# Antibody Fv variants against a SAV_915 family protein

Target, a SAV_915 family protein from Actinomycetes (possibly one domain of it): MAVPAHFPPVIYVPCVQSAATPNDATVRLRTTRDGRSALLVLSALDRLHTCVGPDEPWLVMPTERLMTVRESVSIDLVLLDVVVPQNEWAAPS

Starting Fv, numbered sequentially along its heavy (H:) and light (L:) chains: VH: QVQLQQSGPRLVRPSQTLSLTCAISGDSDSKGFIAWSWIRQSPSRGLEWLGRTAVFTLFLNDYAVSVKSRITVNPDTSRNQFTLQLNSVTPEDTALYYCAREPVYDDGQPIPFDYWGQGTLVTVSS VL: QSALTQPASVSGSPGQSITISCTGTSSNNIEGYDVSWYQQHPDKAPKVLLYENSKRPSGVSSRFSGSKSGNTASLTISGLQAEDQADYHCSSFADKEYIVFGGGTKLTVL

Folding the sequences together gives this model.
Amino acid sequence: MAVPAHFPPVIYVPCVQSAATPNDATVRLRTTRDGRSALLVLSALDRLHTCVGPDEPWLVMPTERLMTVRESVSIDLVLLDVVVPQNEWAAPS
Amino acid sequence: QVQLQQSGPRLVRPSQTLSLTCAISGDSDSKGFIAWSWIRQSPSRGLEWLGRTAVFTLFLNDYAVSVKSRITVNPDTSRNQFTLQLNSVTPEDTALYYCAREPVYDDGQPIPFDYWGQGTLVTVSS
Amino acid sequence: QSALTQPASVSGSPGQSITISCTGTSSNNIEGYDVSWYQQHPDKAPKVLLYENSKRPSGVSSRFSGSKSGNTASLTISGLQAEDQADYHCSSFADKEYIVFGGGTKLTVL
């Protein structure tokens, strides 16, 4: 799958916990209104803090890597730079 | 407030492609993620959701099973609009076509199809 | 042959209450999904009336209420008024289709 021109070539991906390497990380999935699994990715670190909070664990990857991630993780859709309500933000560790 | 303004031809010949455009203007109070849908209405089938698109997403495009082999819905961010293309039309595609806003993810309580275009009656006839 | 089943028509007199049903089919089970209702006056686009089965957007009268039990959702209009004469449509996500609509119900106020 080709990355759309308006989509950034590199993304910040929220994770459930910090990990030493991308292979050890678990991406944070959220549920849409229709019950589908969504990955909410960010275009920059300041966007990550604004959208999902300053305490959200994250990693960075090329957008093309999502095709590989989808081979083992059920991701129905990917959304860019969506603000998550503060009551859903990760707590300080 | 969001305004959806539709445009496109009202008469299409069988076997041709039906193409419609929906222009988006105004400000939304929504902080969530918004997709844009096409819905059509006919006396025999009522309202039918046809498909949706959005920008700044991957894997989101969905189309109704009944039309998915013939339909394309595309965003045009440079003109703040989106389009419907329905190929190989028949008289069964005669309907009143609407574009509508479809919240996909929101930090509040999203109201589905909260804004609609004015409608475009498309007749497919020889 | 709509994806959700609604009565074709319903009537009532001013001041009465009426209820419009919306039932999933074997092909479009809606039990696990939220239902929305739309009101449509002649020559107008539909307008959202209820969402999440029973919630009203701002500006919608409390005379409109909704419920859902199993595979059937209901819209109730109390204190029926002449301006309630319109078509009413339900919609939902479904197990086998993304978004489906009912066939619509014409409400006549006698």
């Amino acid at each position: 799958m080709a990355v759309p021109a308006h989509f950034p070539p590199v993304i910040y991906v929220p994770c459930v916990q910090s990990a030493a390497t991308p292979n050890d990380a678990t991406v944070r999935l959220r549920t849409t209104r229709d019950g589908r699994s969504a990955l909410l990715v960010l275009s920059a670190l300041d966007r990550l803090h604004t959208c999902v909070g300053p305490d959200e664990p994250w990693l960075v990857m090329p957008t093309e890597r999502l095709m590989t991630v989808r081979e083992s993780v059920s991701i129905d859709l990917v959304l860019l730079d969506v603000v998550v309500p503060q009551n859903e933000w990760a707590a300080p560790s | 407030q969001v305004q959806l303004q539709q445009s496109g031809p009202r008469l299409v010949r069988p076997s041709q492609t039906l193409s419609l455009t929906c222009a988006i203007s105004g400000d939304s109070d929504s902080k969530g993620f918004i997709a844009w849908s096409w819905i059509r209405q006919s006396p025999s089938r009522g309202l039918e959701w046809l498909g949706r698109t959005a920008v700044f997403t991957l894997f989101l495009n969905d189309y109704a099973v009944s039309v998915k082999s013939r339909i394309t819905v595309n965003p045009d961010t440079s003109r703040n609009q989106f389009t419907l293309q329905l190929n190989s039309v028949t008289p069964e595609d005669t309907a009143l076509y609407y574009c509508a806003r479809e919240p996909v993810y929101d930090d509040g309580q999203p109201i589905p199809f909260d804004y609609w275009g004015q409608g475009t009656l498309v007749t497919v006839s020889s | 042959q709509s994806a959700l089943t609604q009565p074709a028509s319903v009537s009532g007199s001013p001041g009465q209450s009426i209820t419009i049903s919306c039932t999933g089919t074997s092909s479009n089970n809606i039990e696990g999904y939220d239902v929305s209702w739309y009101q449509q006056h002649p020559d107008k686009a539909p307008k959202v009336l209820l969402y999440e089965n029973s919630k009203r957007p701002s500006g919608v009268s409390s005379r409109f209420s909704g419920s859902k039990s199993g595979n059937t959702a209901s819209l109730t209009i109390s204190g029926l008024q002449a301006e309630d004469q319109a078509d009413y449509h339900c919609s939902s996500f479904a197990d086998k289709e993304y978004i489906v609509f009912g066939g619509g119900t014409k409400l006549t106020v006698l």

Binding was never measured, and every structure and effect described here came from a structure prediction model.

## Round 1. H:P112K

H:P112, in CDR-H3, only grazed target R33. With lysine in its place, predicted affinity was far lower, and the starting design remained the running best. The model could not place the variant reliably. Proline may have held the loop in shape, and a positive charge near R33 may also have been unwelcome.

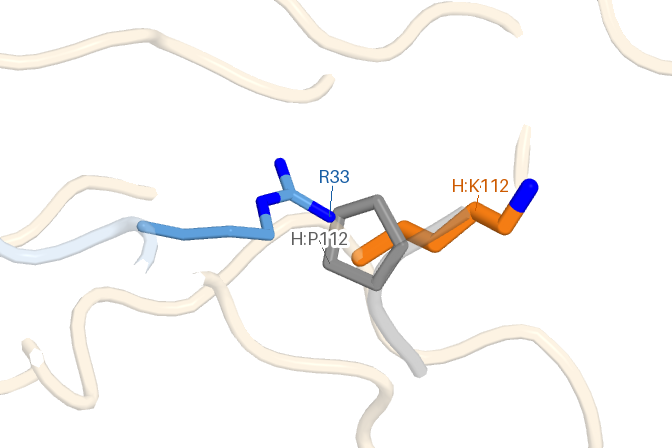
H:P112K laid onto the earlier design's pose beside target R33, with the old side chain in gray, the new one in orange and the target in blue. Dashes in these pictures mark polar contacts in a single prediction; only those that persist from model to model count as bonds in the text.

## Round 2. H:F59E

The ring of H:F59, in CDR-H2, lay against target M1, M67, R70, L77 and V78. Glutamate lowered predicted affinity sharply and was not kept. No dependable binding mode emerged. Although R70 offered a potential charge partner, the patch was mostly nonpolar, and burying a carboxylate there was probably costly.

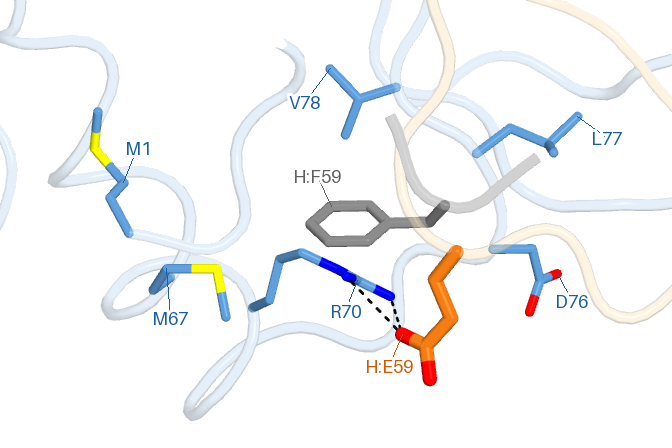
H:F59E with target M1, M67, R70, D76, L77 and V78.

## Round 3. H:L58F

H:L58, also in CDR-H2, nestled among target M1, P4, F7 and V78 and shared a backbone hydrogen bond with V78. The phenylalanine variant had much lower predicted affinity, so leucine stayed. The modelled complex was too uncertain to yield contacts, but a rigid ring may have been too bulky for this space.

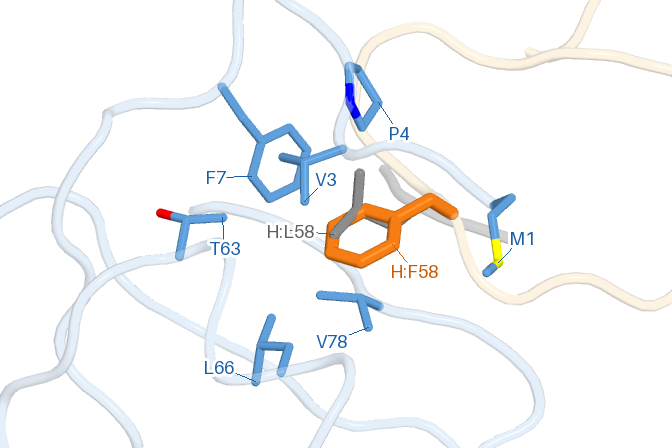
H:L58F with target M1, V3, P4, F7, T63, L66 and V78.

## Round 4. H:R52Y

Tyrosine replaced H:R52, a CDR-H2 residue whose positive charge sat close to that of target R36. Predicted affinity came out far lower, and the substitution was dropped. With no trustworthy pose, the contacts offered no explanation. The arginine may have had a structural role that outweighed the apparent repulsion.

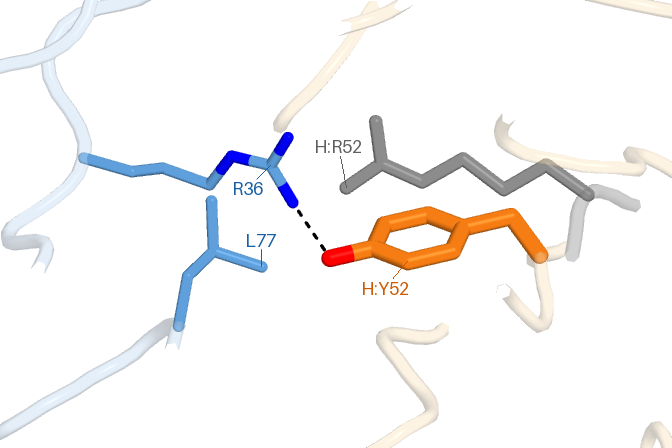
H:R52Y with target R36 and L77.

## Round 5. H:T57R, H:Y105E and H:D107K

In CDR-H2, H:T57 formed a hydrogen bond to the backbone of target V78. In CDR-H3, H:Y105 rested on target L40, L79 and V82, and H:D107 on P85. Together the substitutions gave much lower predicted affinity, and none was carried forward. The variant's placement was uncertain. Putting glutamate against a nonpolar surface was one plausible cause, but the individual effects could not be separated.

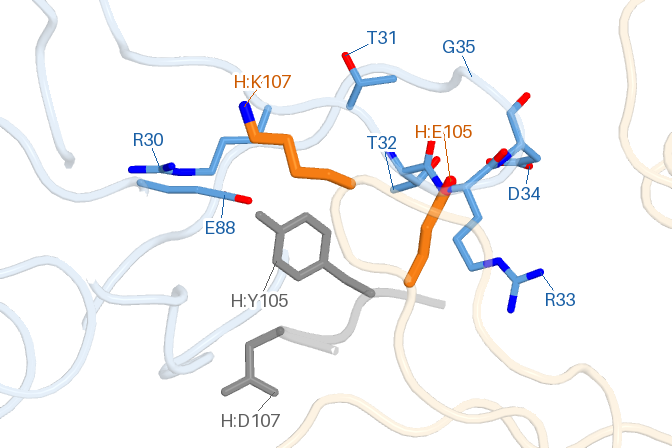
H:Y105E and H:D107K laid onto the earlier design's pose, with target R30 through G35 and E88.

## Round 6. H:T57I

This time H:T57, hydrogen-bonded to the backbone of target V78, was changed alone. Predicted affinity was lower with isoleucine, leaving the running best as it was. The model did not settle on a pose. Isoleucine keeps threonine's branching but is larger and has no hydroxyl, so either crowding or the missing polar group could have been responsible.

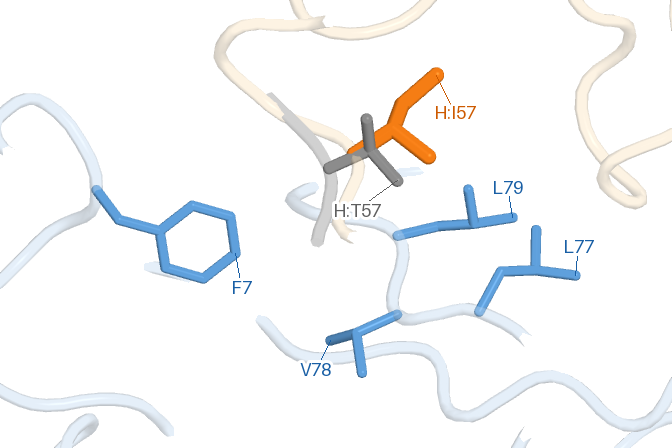
H:T57I with target F7, L77, V78 and L79.

## Round 7. H:L58Q, H:F59D and H:L60F

Three adjacent CDR-H2 residues changed. H:L58 had contacted target M1, P4, F7 and V78, H:F59 had covered the patch around M67 and R70, and H:L60 had brushed L77 and L79. The result was a far lower predicted affinity, and the set was discarded. No reliable complex was obtained. Making two hydrophobic contact residues polar probably hurt, though H:L60F may have contributed too.

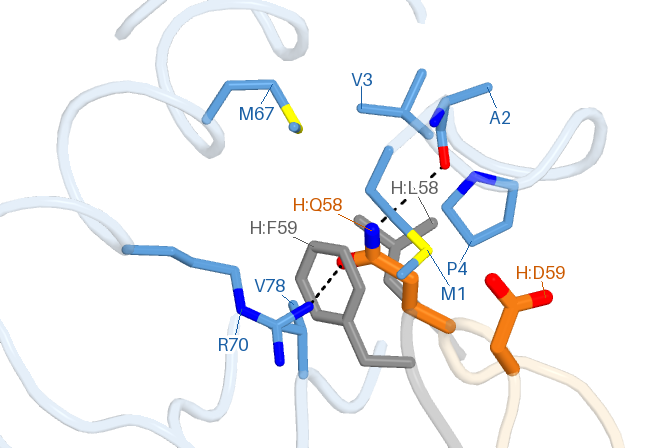
H:L58Q and H:F59D with target M1 through P4, M67, R70 and V78.

## Round 8. L:E97G

L:E97, in CDR-L3, had no consistent contact with the target. With glycine there, predicted affinity was far higher, and this variant became the running best.

The backbone of L:G97 formed a hydrogen bond to target D34, while neighbouring L:Y98 lost its packing against that residue. Glycine can adopt backbone angles that other residues disfavor, which may have let the loop turn toward D34. Removing a negative charge from the vicinity of the aspartate could also have helped.

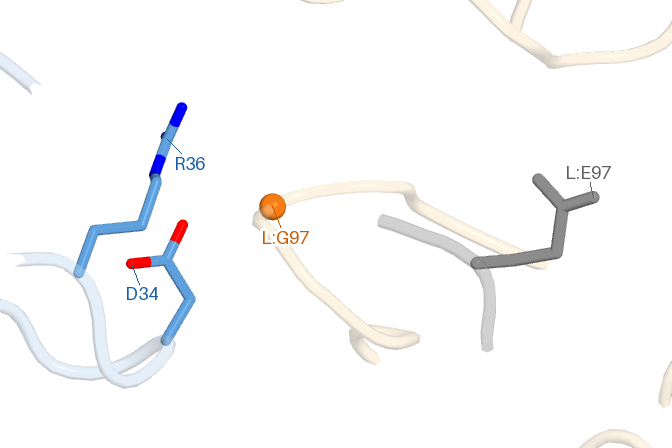
L:E97G with target D34 and R36, the old binder laid onto the new pose.

## Round 9. H:F59L

In the new running best, H:F59 leaned on target M67, R70 and V78. Shrinking it to leucine left predicted affinity much lower, so phenylalanine was retained. Leucine held on to R70 alone and the pose shifted, separating H:V55 from target H6 and undoing the packing of H:F56 against L80. Since both glutamate and leucine had fared poorly, the site seemed to need the ring's size and shape as well as its nonpolar character.

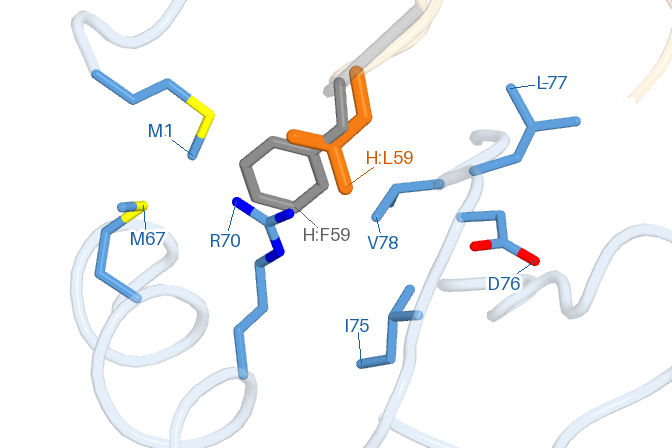
H:F59L with target M1, M67, R70 and I75 through V78.

## Round 10. H:L58F

The substitution from round 3 recurred, now alongside L:G97. Here H:L58 touched target P4, F7 and V78 and was paired with the V78 backbone. Predicted affinity was again far lower, and the variant was set aside.

Phenylalanine preserved those interactions and also reached target V3, T63, L66 and M67, so lost contacts did not explain the result. The extra neighbours may have reflected crowding in a space that leucine already filled.

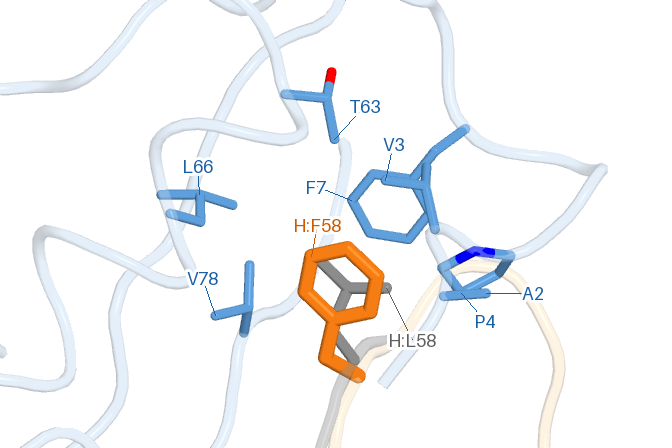
H:L58F with target A2, V3, P4, F7, T63, L66 and V78.

## Round 11. H:F56I, H:L58P and L:G97H

H:F56, in CDR-H2, lay against target H6 and L80 and shared a backbone hydrogen bond with L80. H:L58 was bonded likewise to V78, and the L:G97 backbone to D34. The combination lowered predicted affinity greatly and went no further. Its position on the target was unresolved. Proline lacks an amide hydrogen and could have disrupted pairing with the target's strand, though losing the ring or the glycine may have mattered as much.

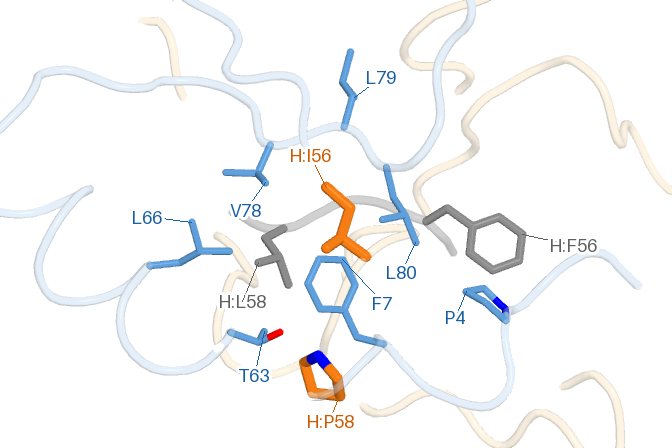
H:F56I and H:L58P with target P4, F7, T63, L66 and V78 through L80.

## Round 12. H:V55I, H:T57A and H:F59L

Within CDR-H2, H:V55 contacted target H6, H:T57 bonded to the V78 backbone, and H:F59 sat on M67, R70 and V78. This variant's predicted affinity was far lower than that of the running best, which stood.

H:I55 only skimmed target P4, and H:A57 made faint contact with F7, V78 and L79. H:L59 met M1, R70 and D76, and the hydrogen bond from L:G97 to D34 disappeared. Given round 9, H:F59L could have been enough to cause the decline, leaving the other two effects unknown.

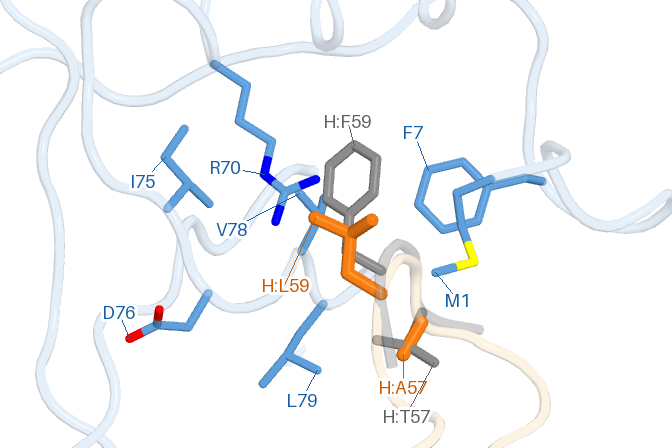
H:F59L and H:T57A with target M1, F7, R70, I75, D76, V78 and L79.

## Round 13. H:R52F

H:R52, still near the like charge of target R36, was changed to phenylalanine. Much lower predicted affinity followed, and arginine stayed. As with tyrosine, the model found no convincing arrangement, so the cause remained unclear. An aromatic ring may have fitted poorly here, or arginine may have supported the conformation of CDR-H2.

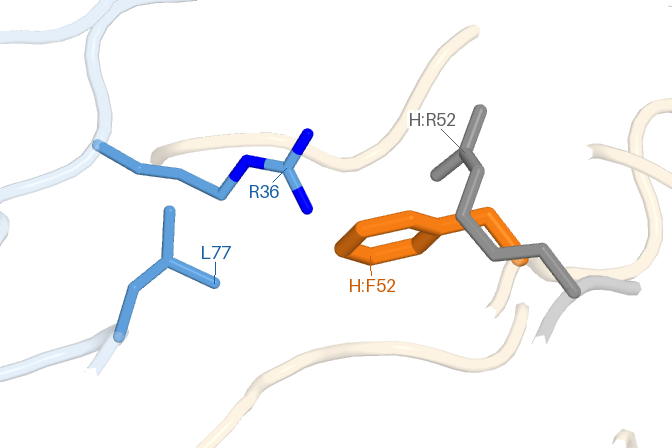
H:R52F with target R36 and L77.

## Round 14. L:F93L, L:A94L and L:K96E

In CDR-L3, L:F93 lightly touched target D34, L:A94 had no stable contact, and L:K96 grazed D34 and R36. Predicted affinity was higher with the three substitutions, and all entered the running best.

L:L93 settled against D34, and L:L94 just reached it. L:E96 made a backbone-to-backbone hydrogen bond with D34 and lay along R36, although its charge came near that of target D76. A closer fit around D34 and a better charge match with R36 were plausible reasons, but no substitution could be credited individually.

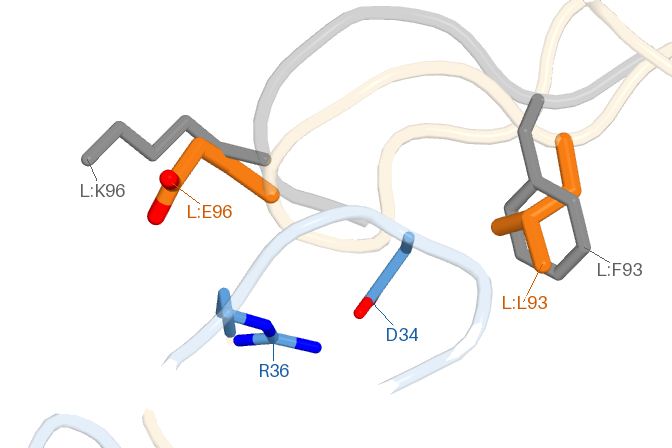
L:K96E and L:F93L with target D34 and R36.

## Round 15. H:F33N

H:F33, in CDR-H1, rested against target L79. Asparagine gave a far higher predicted affinity and was carried forward.

H:N33 contacted target V82, and adjacent H:G32 gained a backbone-to-backbone hydrogen bond with L80. The H:P103 backbone bonded to R33, and H:T57 came against L77 while giving up its hydrogen bond to V78. Also lost were a salt bridge from L:E52 to R33 and the backbone bond from L:E96 to D34. The smaller side chain may have let CDR-H1 approach the target's strand, with benefits that outweighed these losses.

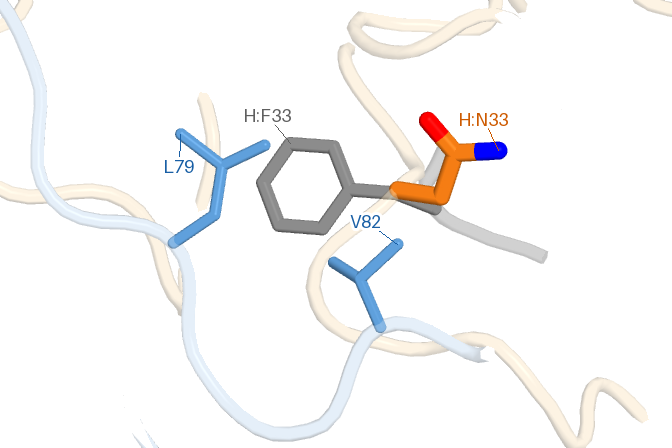
H:F33N with target L79 and V82.

## Round 16. H:S30L, H:P110G and L:G97A

H:S30 in CDR-H1 brushed target V83, H:P110 in CDR-H3 pressed against R33, and L:G97 held its backbone hydrogen bond to D34. Changing all three made predicted affinity far lower, and none was kept.

The new residues had no lasting target contact, and the binder shifted. H:G32 and H:V55 lost their hydrogen bonds to target L80 and H6, respectively, and H:N33 left V82. A looser CDR-H3 or a more restricted CDR-L3 backbone might have been responsible, though neither was tested alone.

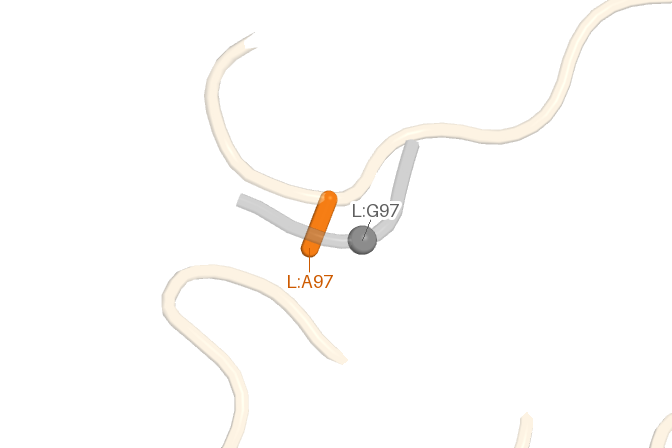
L:G97A, with the old binder laid onto the new pose and no target residue near enough to draw.

## Round 17. H:L60F

In the running best, H:L60 of CDR-H2 sat against target L77. Enlarging it to phenylalanine lowered predicted affinity steeply, so leucine remained. The ring still touched L77 and extended to M1, R70, I75 and D76, contacts that did not themselves explain the decline. It may have competed with H:F59 for the surface around M1 and R70.

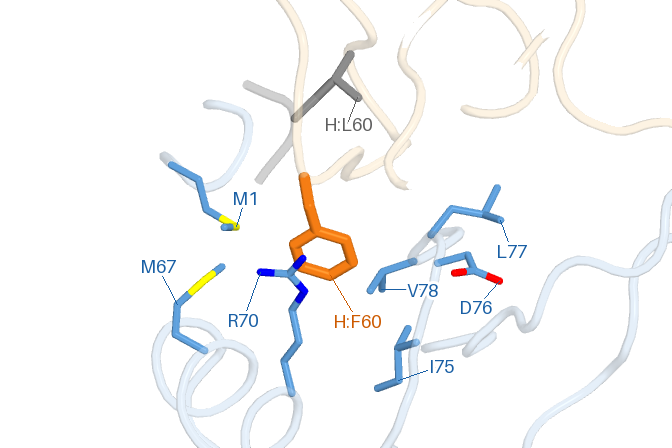
H:L60F with target M1, M67, R70 and I75 through V78, the old binder laid onto the new pose.

## Round 18. H:V104F

H:V104, in CDR-H3, contacted target T32 and L79 and shared a backbone hydrogen bond with R33. Predicted affinity was essentially unchanged with phenylalanine, and the running best kept valine.

H:F104 maintained the hydrogen bond and the L79 contact, exchanging T32 for L77. Meanwhile H:T57 lost its contact with L77, and framework residue H:D62 no longer sat near the like charge of target D34. Small gains and losses may have cancelled.

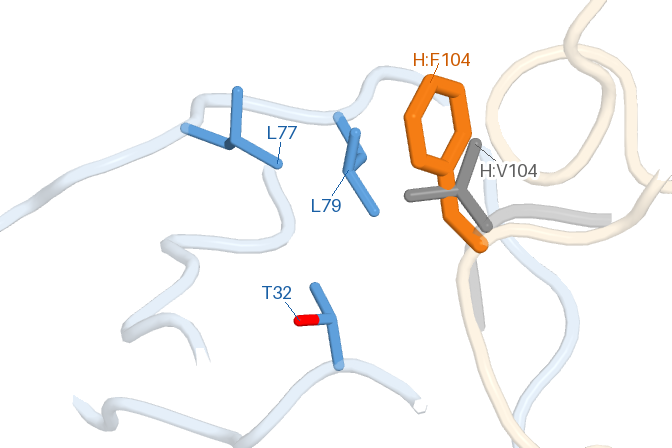
H:V104F with target T32, L77 and L79.

## Final design

The best design overall came from round 15. It carried H:F33N, L:F93L, L:A94L, L:K96E and L:E97G, had far higher predicted affinity than the start, and had a confidently modelled interface.

Final Fv: VH: QVQLQQSGPRLVRPSQTLSLTCAISGDSDSKGNIAWSWIRQSPSRGLEWLGRTAVFTLFLNDYAVSVKSRITVNPDTSRNQFTLQLNSVTPEDTALYYCAREPVYDDGQPIPFDYWGQGTLVTVSS VL: QSALTQPASVSGSPGQSITISCTGTSSNNIEGYDVSWYQQHPDKAPKVLLYENSKRPSGVSSRFSGSKSGNTASLTISGLQAEDQADYHCSSLLDEGYIVFGGGTKLTVL

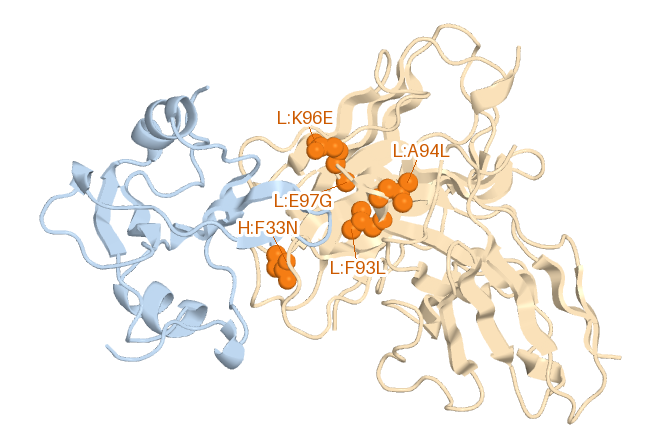
The whole final complex, with the target in pale blue, the binder in pale orange and the side chains that differ from the start as orange spheres.

## What the predictions favored

The favored binder met the target's L77–L80 strand backbone to backbone, through H:G32, H:F56 and H:L58, with closely fitted nonpolar side chains alongside. The predictions preferred leucine at H:58 against target P4, F7 and V78, phenylalanine at H:59 against M1, M67, R70 and V78, and leucine at H:60 against L77. Smaller polar residues did better at two nearby positions: asparagine over phenylalanine at H:33, and threonine over isoleucine at H:57.

The target's R33–D34 loop was also held by backbone hydrogen bonds, from H:P103, H:V104 and L:G97. Glycine was strongly favored over glutamate at L:97, while L:L93, L:L94 and L:E96 were supported only as a group. H:104 accepted either valine or phenylalanine. H:Y105 covered target R30, T31, L40 and V82 and bonded to E88, although it was never varied alone.

The predictions argued against a charged or smaller residue at H:59, phenylalanine at H:58 or H:60, an aromatic replacement for H:R52, and lysine in place of H:P112. Neither adding contacts nor removing an apparent charge clash was enough to ensure higher predicted affinity. Both large predicted gains came with a smaller side chain and new backbone hydrogen bonding to the target.